The target is a tRNA-binding protein from Bacteroidota.

Target sequence: MNDIITFEDFTKIDLRVGTIIDVNEFPEARYPAYQLTIDFGVLGSRKSSAQITTLYKKEELLNKQIVAIINFPKKQIAKFMSECLVLGAVKGKDVMLLNPETKVANGSIVS

Starting binder sequence: GDAELKEALFDAMDDMTFEEKHALLQLAEHSENYFEDMKAFARETGREDVVAVLETLTPEQARKFVVDHYDEFNPLY

Predicted structure:
């Protein structure tokens, strides 16, 4: 279990709602994964990758809202540049995406 | 060197579930007897190839490889 943090620690994380607007295969990845393009509204779009192939077909992901951390340094994965971290619950090989219960504006702050 | 040994450990860990990899991280970060606890956990979960590689490492190598490189196991990062 991780150590106790403060509210100040929590506020260092920039969490936003985005919408998946493009999904591609990621054959270079070590494990099966998709490349995602995510629209964060006025903040622009960002790319990410996620090992979400066991529960989701590419078609199901289009227009799906997600929650992401947007203030990590960019991460190079082979030739792909990841620009945010999409949140999900993990069980075994399954990754279940987190999303707002009701549709909200892209770029909405999550707290 | 360390790079080859880390890759050997990570190759052996490829078949572990996320929960198992997370448990190794928790042991490496928080257990006072982390090296023996990591080996015992791998043994109890039937990961004999992980045990074999851990036995080739120093305690510090085992902790460092898991803690410093855990991001490589995150399915969302």
């Amino acid at each position: 279990m991780n150590d106790i943090i403060t509210f100040e620690d929590f506020t260092k994380i920039d969490l936003r709602v985005g919408t998946i607007i493009d999904v591609n295969e990621f054959p270079e990845a070590r494990y099966p994964a998709y490349q995602l393009t995510i629209d964060f509204g006025v903040l622009g779009s960002r790319k990410s990758s996620a090992q979400i192939t066991t529960l989701y077909k590419k078609e199901e992901l289009l227009n799906k809202q997600i929650v992401a951390i947007i203030n990590f340094p960019k991460k190079q994965i082979a030739k792909f540049m990841s620009e945010c971290l999409v949140l999900g619950a993990v069980k075994g090989k399954d990754v279940m995406l987190l999303n707002p219960e009701t549709k909200v504006a892209n770029g909405s702050i999550v707290s | 060197g360390d790079a080859e040994l880390k890759e050997a450990l990570f190759d052996a860990m490829d078949d572990m579930t996320f929960e198992e990899k997370h448990a190794l991280l928790q042991l490496a970060e928080h257990s006072e007897n982390y090296f023996e606890d990591m080996k015992a956990f791998a043994r109890e979960t039937g990961r004999e190839d992980v045990v074999a590689v851990l036995e080739t490492l120093t305690p510090e190598q085992a902790r460092k490889f898991v803690v410093d490189h855990y991001d490589e196991f995150n399915p969302l990062y």

Every structure and binding outcome here was computed, and none was measured.

## Design 1: Asp11 to Asn

Let's begin in the binder's first helix, where Asp11 formed a salt bridge with the target's Arg30. Once Asp11 to Asn was introduced, the binder was predicted to be neither tighter nor weaker. Asn11 still reached Arg30 through a hydrogen bond, which suggests that a neutral polar contact was enough. The template, our name for the best design so far, remained the starting sequence.

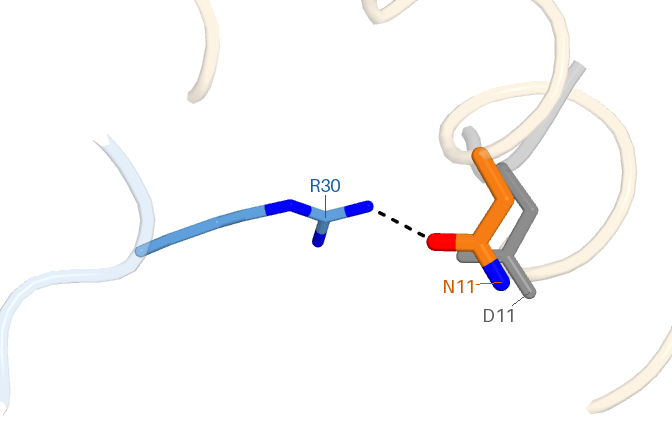
Asp11 to Asn beside the target's Arg30, with the old side chain in gray, the new one in orange and the target in blue. These views use one predicted model apiece and draw its polar contacts as dashes; the text follows the consensus of the predictions, so the two can differ.

## Design 2: Tyr77 to Leu

The binder's last residue, Tyr77, rested against the target's Phe72, Lys75 and Leu85. Introducing Tyr77 to Leu lowered the predicted affinity, so the template kept its tyrosine. There was no reliable placement from which to read new contacts. Perhaps leucine could neither match the flat ring nor offer a side-chain hydrogen bond in exchange.

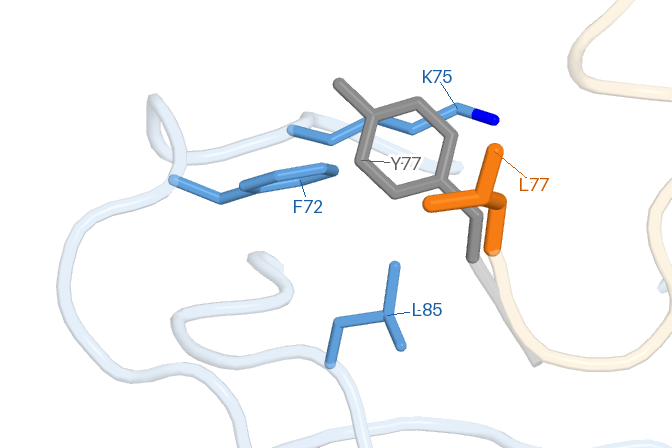
Tyr77 to Leu, with the target's Phe72, Lys75 and Leu85.

## Design 3: Gln26 to Arg

In the binder's second helix, Gln26 lay against the target's Met1, hydrogen bonding to its backbone and to Asn2. For predicted binding, Gln26 to Arg was neutral, and it was not kept. Arginine held on to only the Met1 backbone bond, and the binder's Glu19 stopped packing against the target's Lys91. The lost contacts apparently counted for little.

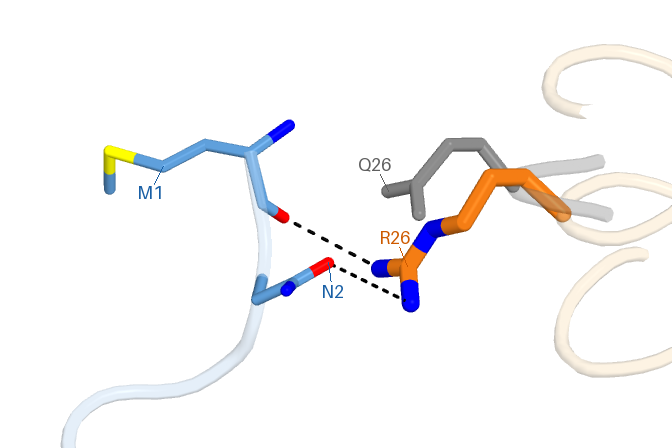
Gln26 to Arg, with the target's Met1 and Asn2.

## Design 4: His30 to Asn

One turn along, the binder's His30 also hydrogen bonded to the backbone of the target's Met1. With His30 to Asn in place, modelled binding was about the same, and the template stood. The shorter asparagine only grazed Met1, so this bond seems to have been dispensable.

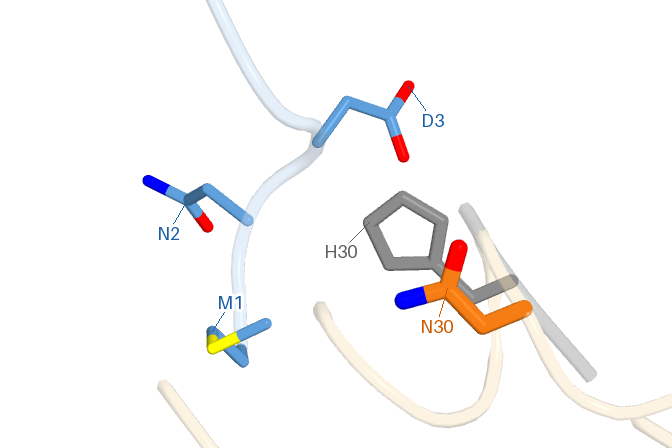
His30 to Asn, with the target's Met1, Asn2 and Asp3.

## Design 5: Asn74 to Ser

Now to the loop that forms the binder's tail, where Asn74 just brushed the target's Gln51. Introducing Asn74 to Ser preserved the predicted affinity, leaving the template as it was. Serine lightly touched the target's Gln51 and Leu85, and some contacts shifted elsewhere. Probably neither small side chain covered enough surface to matter.

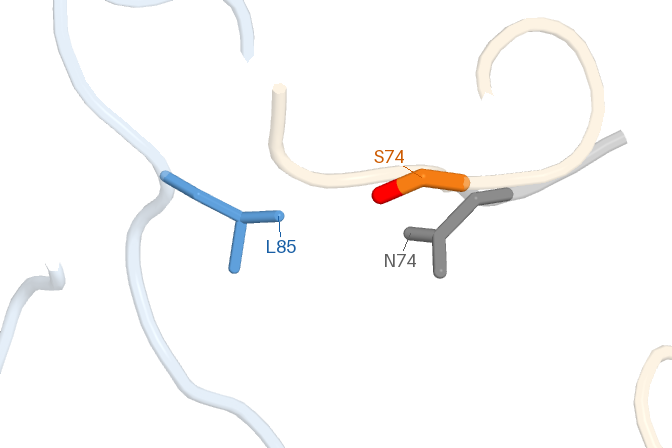
Asn74 to Ser, with the target's Leu85.

## Design 6: Leu76 to Asn

Further along the tail, Leu76 nestled against the target's Leu87, Gly88 and Val95. For computed binding, Leu76 to Asn was neutral, and the template kept leucine.

Asparagine sat against the target's Ala50 and Val86 and hydrogen bonded to the backbones of Gln51 and Val86, while its own backbone bonded to Ser48 and Val86. These polar contacts may have made up for the lost hydrophobic packing.

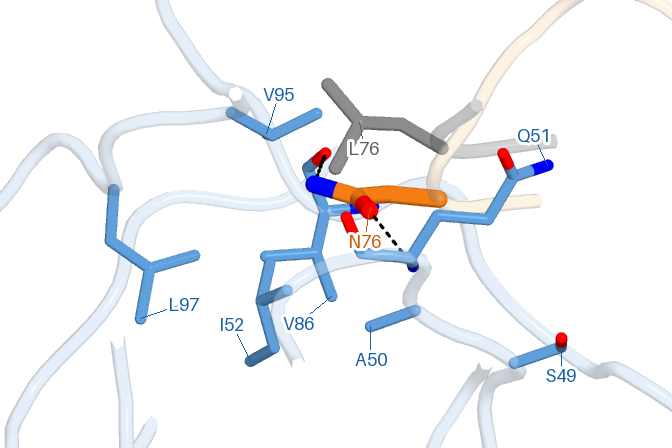
Leu76 to Asn, among target residues including Ala50, Gln51, Val86 and Val95.

## Design 7: Phe18 to Tyr

At the start of the binder's second helix, Phe18 leaned on the target's Val90. Once Phe18 to Tyr was introduced, predicted binding became neither tighter nor weaker, so the template was unchanged. Tyrosine kept that contact and made a backbone hydrogen bond with the target's Gly92. The ring presumably did the same job with or without a hydroxyl.

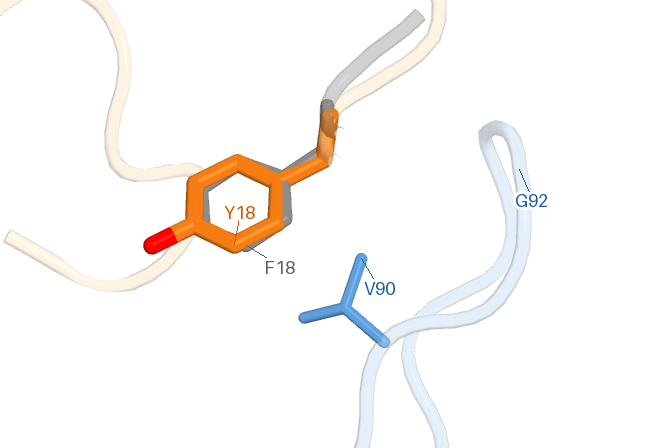
Phe18 to Tyr, with the target's Val90 and Gly92.

## Design 8: Glu55 to Asp

Glu55, in the binder's fourth helix, had no lasting contact with the target. Introducing Glu55 to Asp left the expected affinity where it was, and the replacement was set aside. Aspartate did not engage the target either, so shortening this acid probably changed little at the interface.

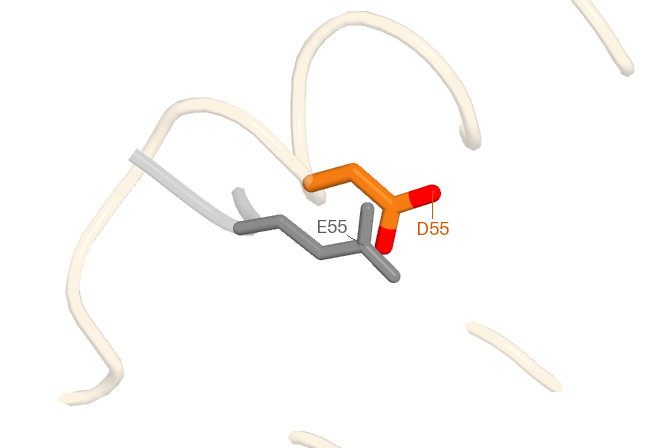
Glu55 to Asp, with no target residue near enough to be drawn.

## Design 9: Leu76 to Ile

Back in the tail, recall that Leu76 lay against the target's Leu87, Gly88 and Val95. For binding, Leu76 to Ile was predicted to be neutral, and leucine stayed. Isoleucine, which branches closer to the backbone, only skimmed the target's Leu85 and Gly88. Meanwhile the binder's Phe18 gained contact with the target's Lys93 and Val95, as it had with asparagine here. Either that compensated, or leucine's exact fit was not essential.

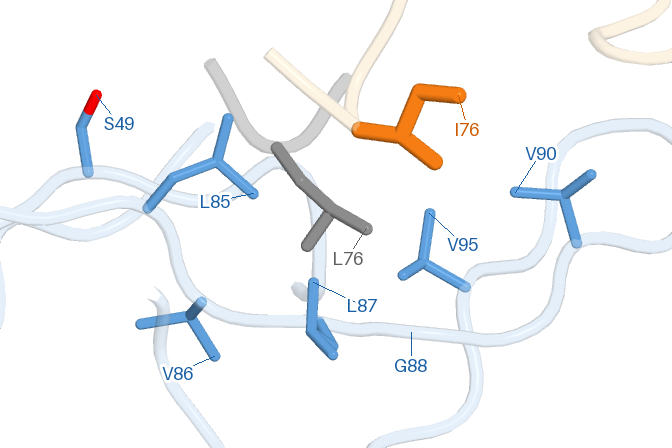
Leu76 to Ile, among target residues including Leu85, Leu87, Gly88 and Val95.

## Design 10: Thr17 to Tyr

Thr17, in the loop between the binder's first two helices, sat against Gly92 in a target loop. Once Thr17 to Tyr was introduced, the design became a tighter binder in the prediction, and it took over as the template.

Tyr17 covered both Gly92 and Lys93 of the target, and neighboring Phe18 gained packing against the target's Lys93, Asp94 and Val95. The binder's Gln26 and Pro75 lost some contacts. A broad ring can lie along a glycine and the carbon chain of a lysine, and this wider hold plausibly outweighed the losses.

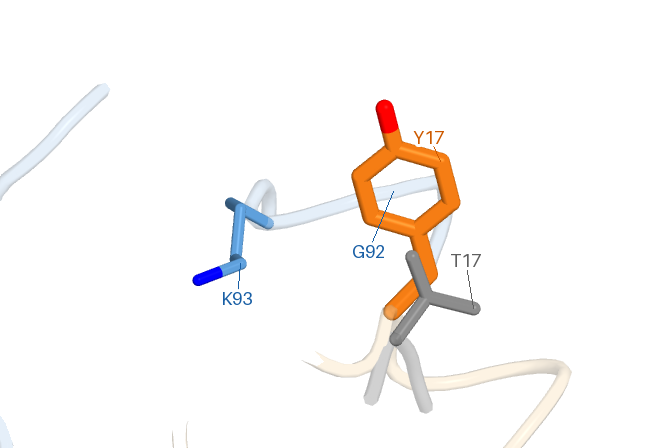
Thr17 to Tyr, with the target's Gly92 and Lys93.

## Design 11: Phe10 to Tyr

In the binder's first helix, Phe10 made only glancing contact with the target's Arg30 and Tyr31. For predicted binding, Phe10 to Tyr was beneficial, and it joined Tyr17 in the template. The new tyrosine touched the same residues just as lightly, so the contacts don't explain the gain.

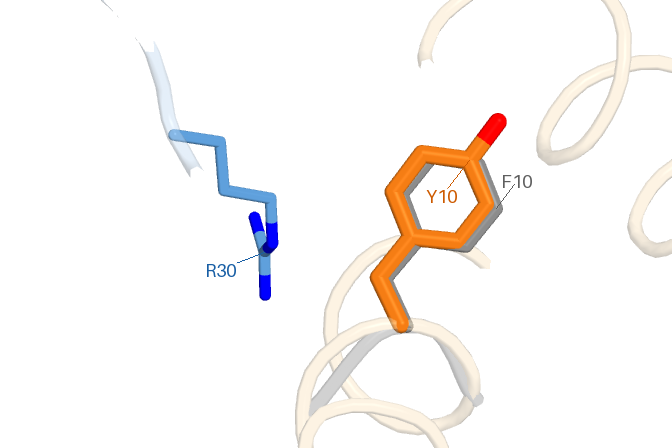
Phe10 to Tyr, with the target's Arg30.

## Design 12: Phe18 to Asn

By now the binder's Phe18 lay among the target's Val90, Lys93, Asp94 and Val95, with a backbone hydrogen bond to Gly92. Introducing Phe18 to Asn lowered the modelled affinity, and it was dropped. Asparagine kept Val90 and the backbone bond, even adding a side-chain bond to Gly92, but lost the other packing. Since tyrosine had been tolerated earlier, the likely requirement was a large ring.

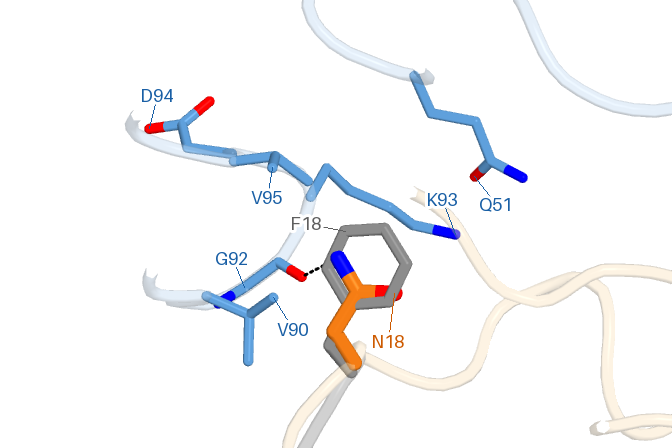
Phe18 to Asn, among target residues including Val90, Gly92, Lys93, Asp94 and Val95.

## Design 13: Tyr17 to Glu

Next door, the binder's Tyr17 spanned the target's Gly92 and Lys93. With Tyr17 to Glu in place, the binder was predicted to be weaker, so tyrosine stayed. Glutamate touched only Gly92, and the binder's Asp14 lost its backbone hydrogen bond to Lys93. You might expect an acid to pair with that lysine, but no salt bridge appeared. Like threonine, glutamate seems to have lacked the surface to cover it.

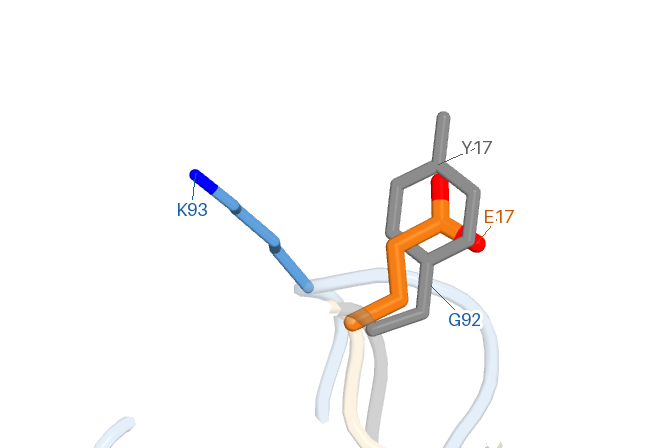
Tyr17 to Glu, with the target's Gly92 and Lys93.

## Design 14: Asp71 to Lys

Asp71, in the binder's fifth helix, hydrogen bonded through its backbone to the target's Lys75. For computed binding, Asp71 to Lys was neutral, and it was not carried forward. Lysine made the same bond, while the tail gained some contacts and lost another. The charge reversal was probably tolerated because the bond did not involve the side chain.

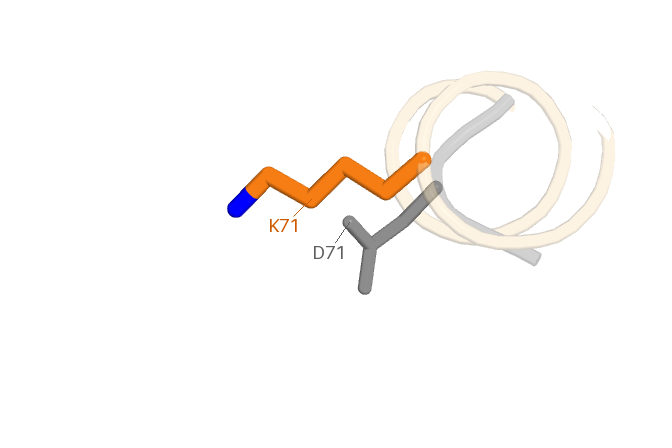
Asp71 to Lys, with no target residue close enough to appear.

## Design 15: Glu19 to Gln

In the binder's second helix, Glu19 lay along the target's Lys91 and hydrogen bonded to the backbone of Gly92. Once Glu19 to Gln was introduced, predicted binding became far weaker, and the template kept glutamate.

The modelled arrangement was too uncertain to assign new contacts. Glutamine has nearly the same shape but no charge, so the carboxylate may have mattered, as a strong hydrogen bond acceptor beside a positive lysine.

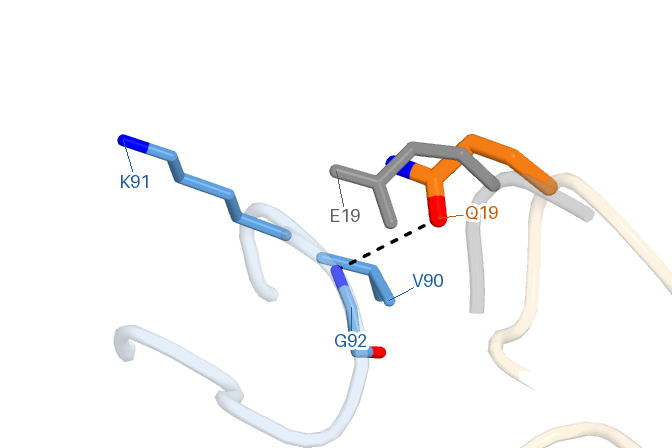
Glu19 to Gln, with the target's Val90, Lys91 and Gly92.

## Design 16: Asn74 to His

In the template's tail, Asn74 was in only faint contact with the target's Gln51, Lys75 and Leu85. Introducing Asn74 to His raised the predicted affinity, and this design became the template.

Histidine settled against Leu85. The binder's Leu76 gained packing with the target's Ala50 and a backbone hydrogen bond to Ser48, and the binder's His30 bonded to the target's Asn2. The ring probably reached a hydrophobic surface that asparagine and serine were too small to cover.

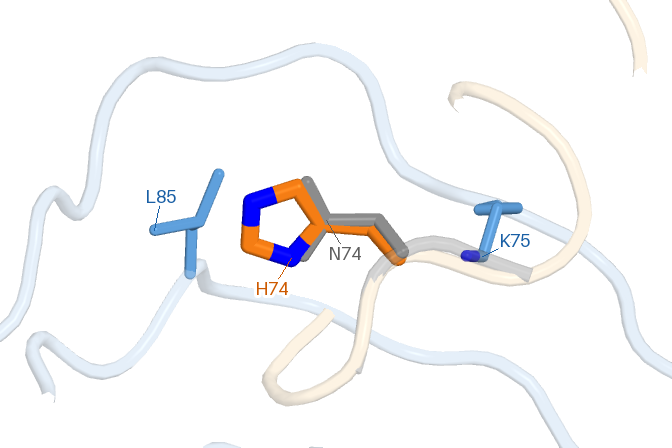
Asn74 to His, with the target's Lys75 and Leu85.

## Design 17: Val67 to Ile

Val67, in the binder's fifth helix, made no consistent contact with the target. For modelled binding, Val67 to Ile was neutral, and valine was retained. Isoleucine also stayed clear of the target. The bond from the binder's His30 to the target's Asn2 disappeared, suggesting that it contributed little.

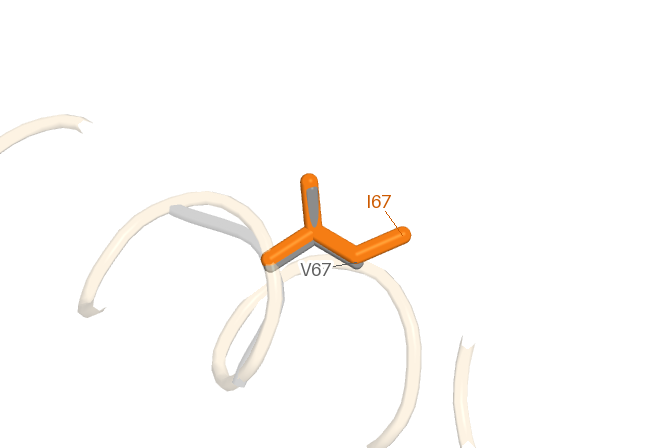
Val67 to Ile, with no target residue within drawing range.

## Design 18: Glu19 to Leu

We return to the binder's Glu19, which still lay against the target's Lys91 and bonded to the Gly92 backbone. Once Glu19 to Leu was introduced, the binder was expected to be much weaker, and the replacement was discarded. No trustworthy binding arrangement emerged. With both a polar and a hydrophobic substitute faring badly, the simplest inference is that the acidic group itself mattered.

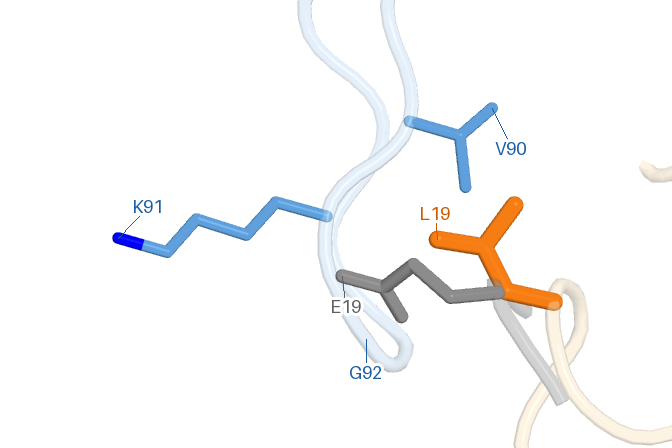
Glu19 to Leu, with the target's Val90, Lys91 and Gly92.

## Design 19: Tyr77 to Ser

In this template, Tyr77 pressed against the target's Phe72, Lys75, Cys84 and Leu85. Its hydroxyl bonded to the target's Pro73 backbone, and its own backbone to Ser49 and Ser82. Introducing Tyr77 to Ser kept the predicted affinity about level, so the template did not change.

Serine gave up the ring's contacts, but kept the bonds to Ser49 and Ser82 and added hydrogen bonds to the target's Ser48 and Lys75. These may have offset the loss. Leucine, tried on the starting template, could not have made that side-chain bond to Lys75, although the different templates limit the comparison.

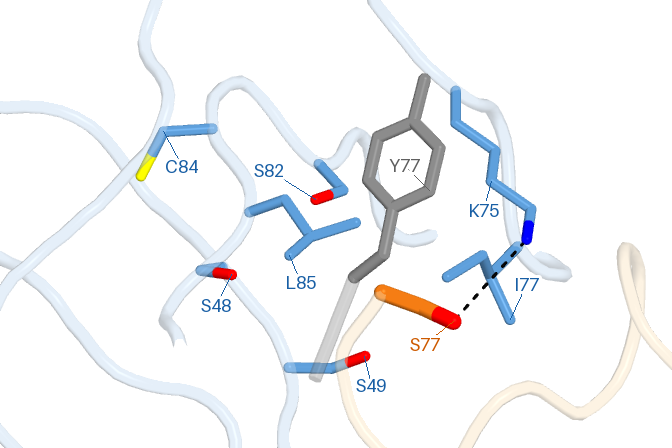
Tyr77 to Ser, among target residues including Ser48, Ser49, Lys75, Ser82 and Leu85.

## The final binder and its target

The best overall was design 16, carrying Phe10 to Tyr, Thr17 to Tyr and Asn74 to His. It was predicted to bind far better than the starting binder, with a confidently modelled interface.

Final binder sequence: GDAELKEALYDAMDDMYFEEKHALLQLAEHSENYFEDMKAFARETGREDVVAVLETLTPEQARKFVVDHYDEFHPLY

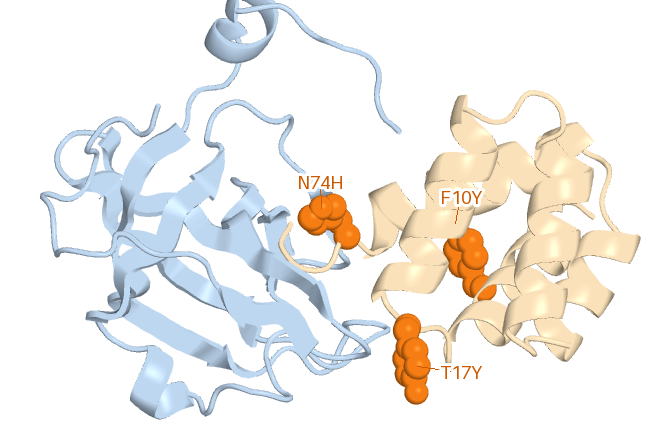
The whole final complex, with the target in pale blue, the binder in pale orange and the side chains that differ from the start as orange spheres.

So what does this target want? Above all, the predictions favored a close hold on its stretch from Val90 to Val95, with tyrosine at binder position 17, an aromatic ring at 18 and glutamate at 19. Around the target's Arg30, the binder's Glu7, Asp11 and Asp14 supplied salt bridges. Only Asp11 was varied, and its charge was dispensable. Tyrosine was favored at nearby position 10, for reasons that stayed unclear.

In the binder's tail, the predictions favored histidine at 74, against the target's Leu85. Positions 76 and 77 accepted either their original packing side chains or small polar ones that made hydrogen bonds, and 76 also took isoleucine. The replacements at 26, 30, 55, 67 and 71 made little difference.

The binder changes to avoid, by these predictions, were glutamate at 17, asparagine at 18, leucine at 77 and, most of all, removing the acid at 19.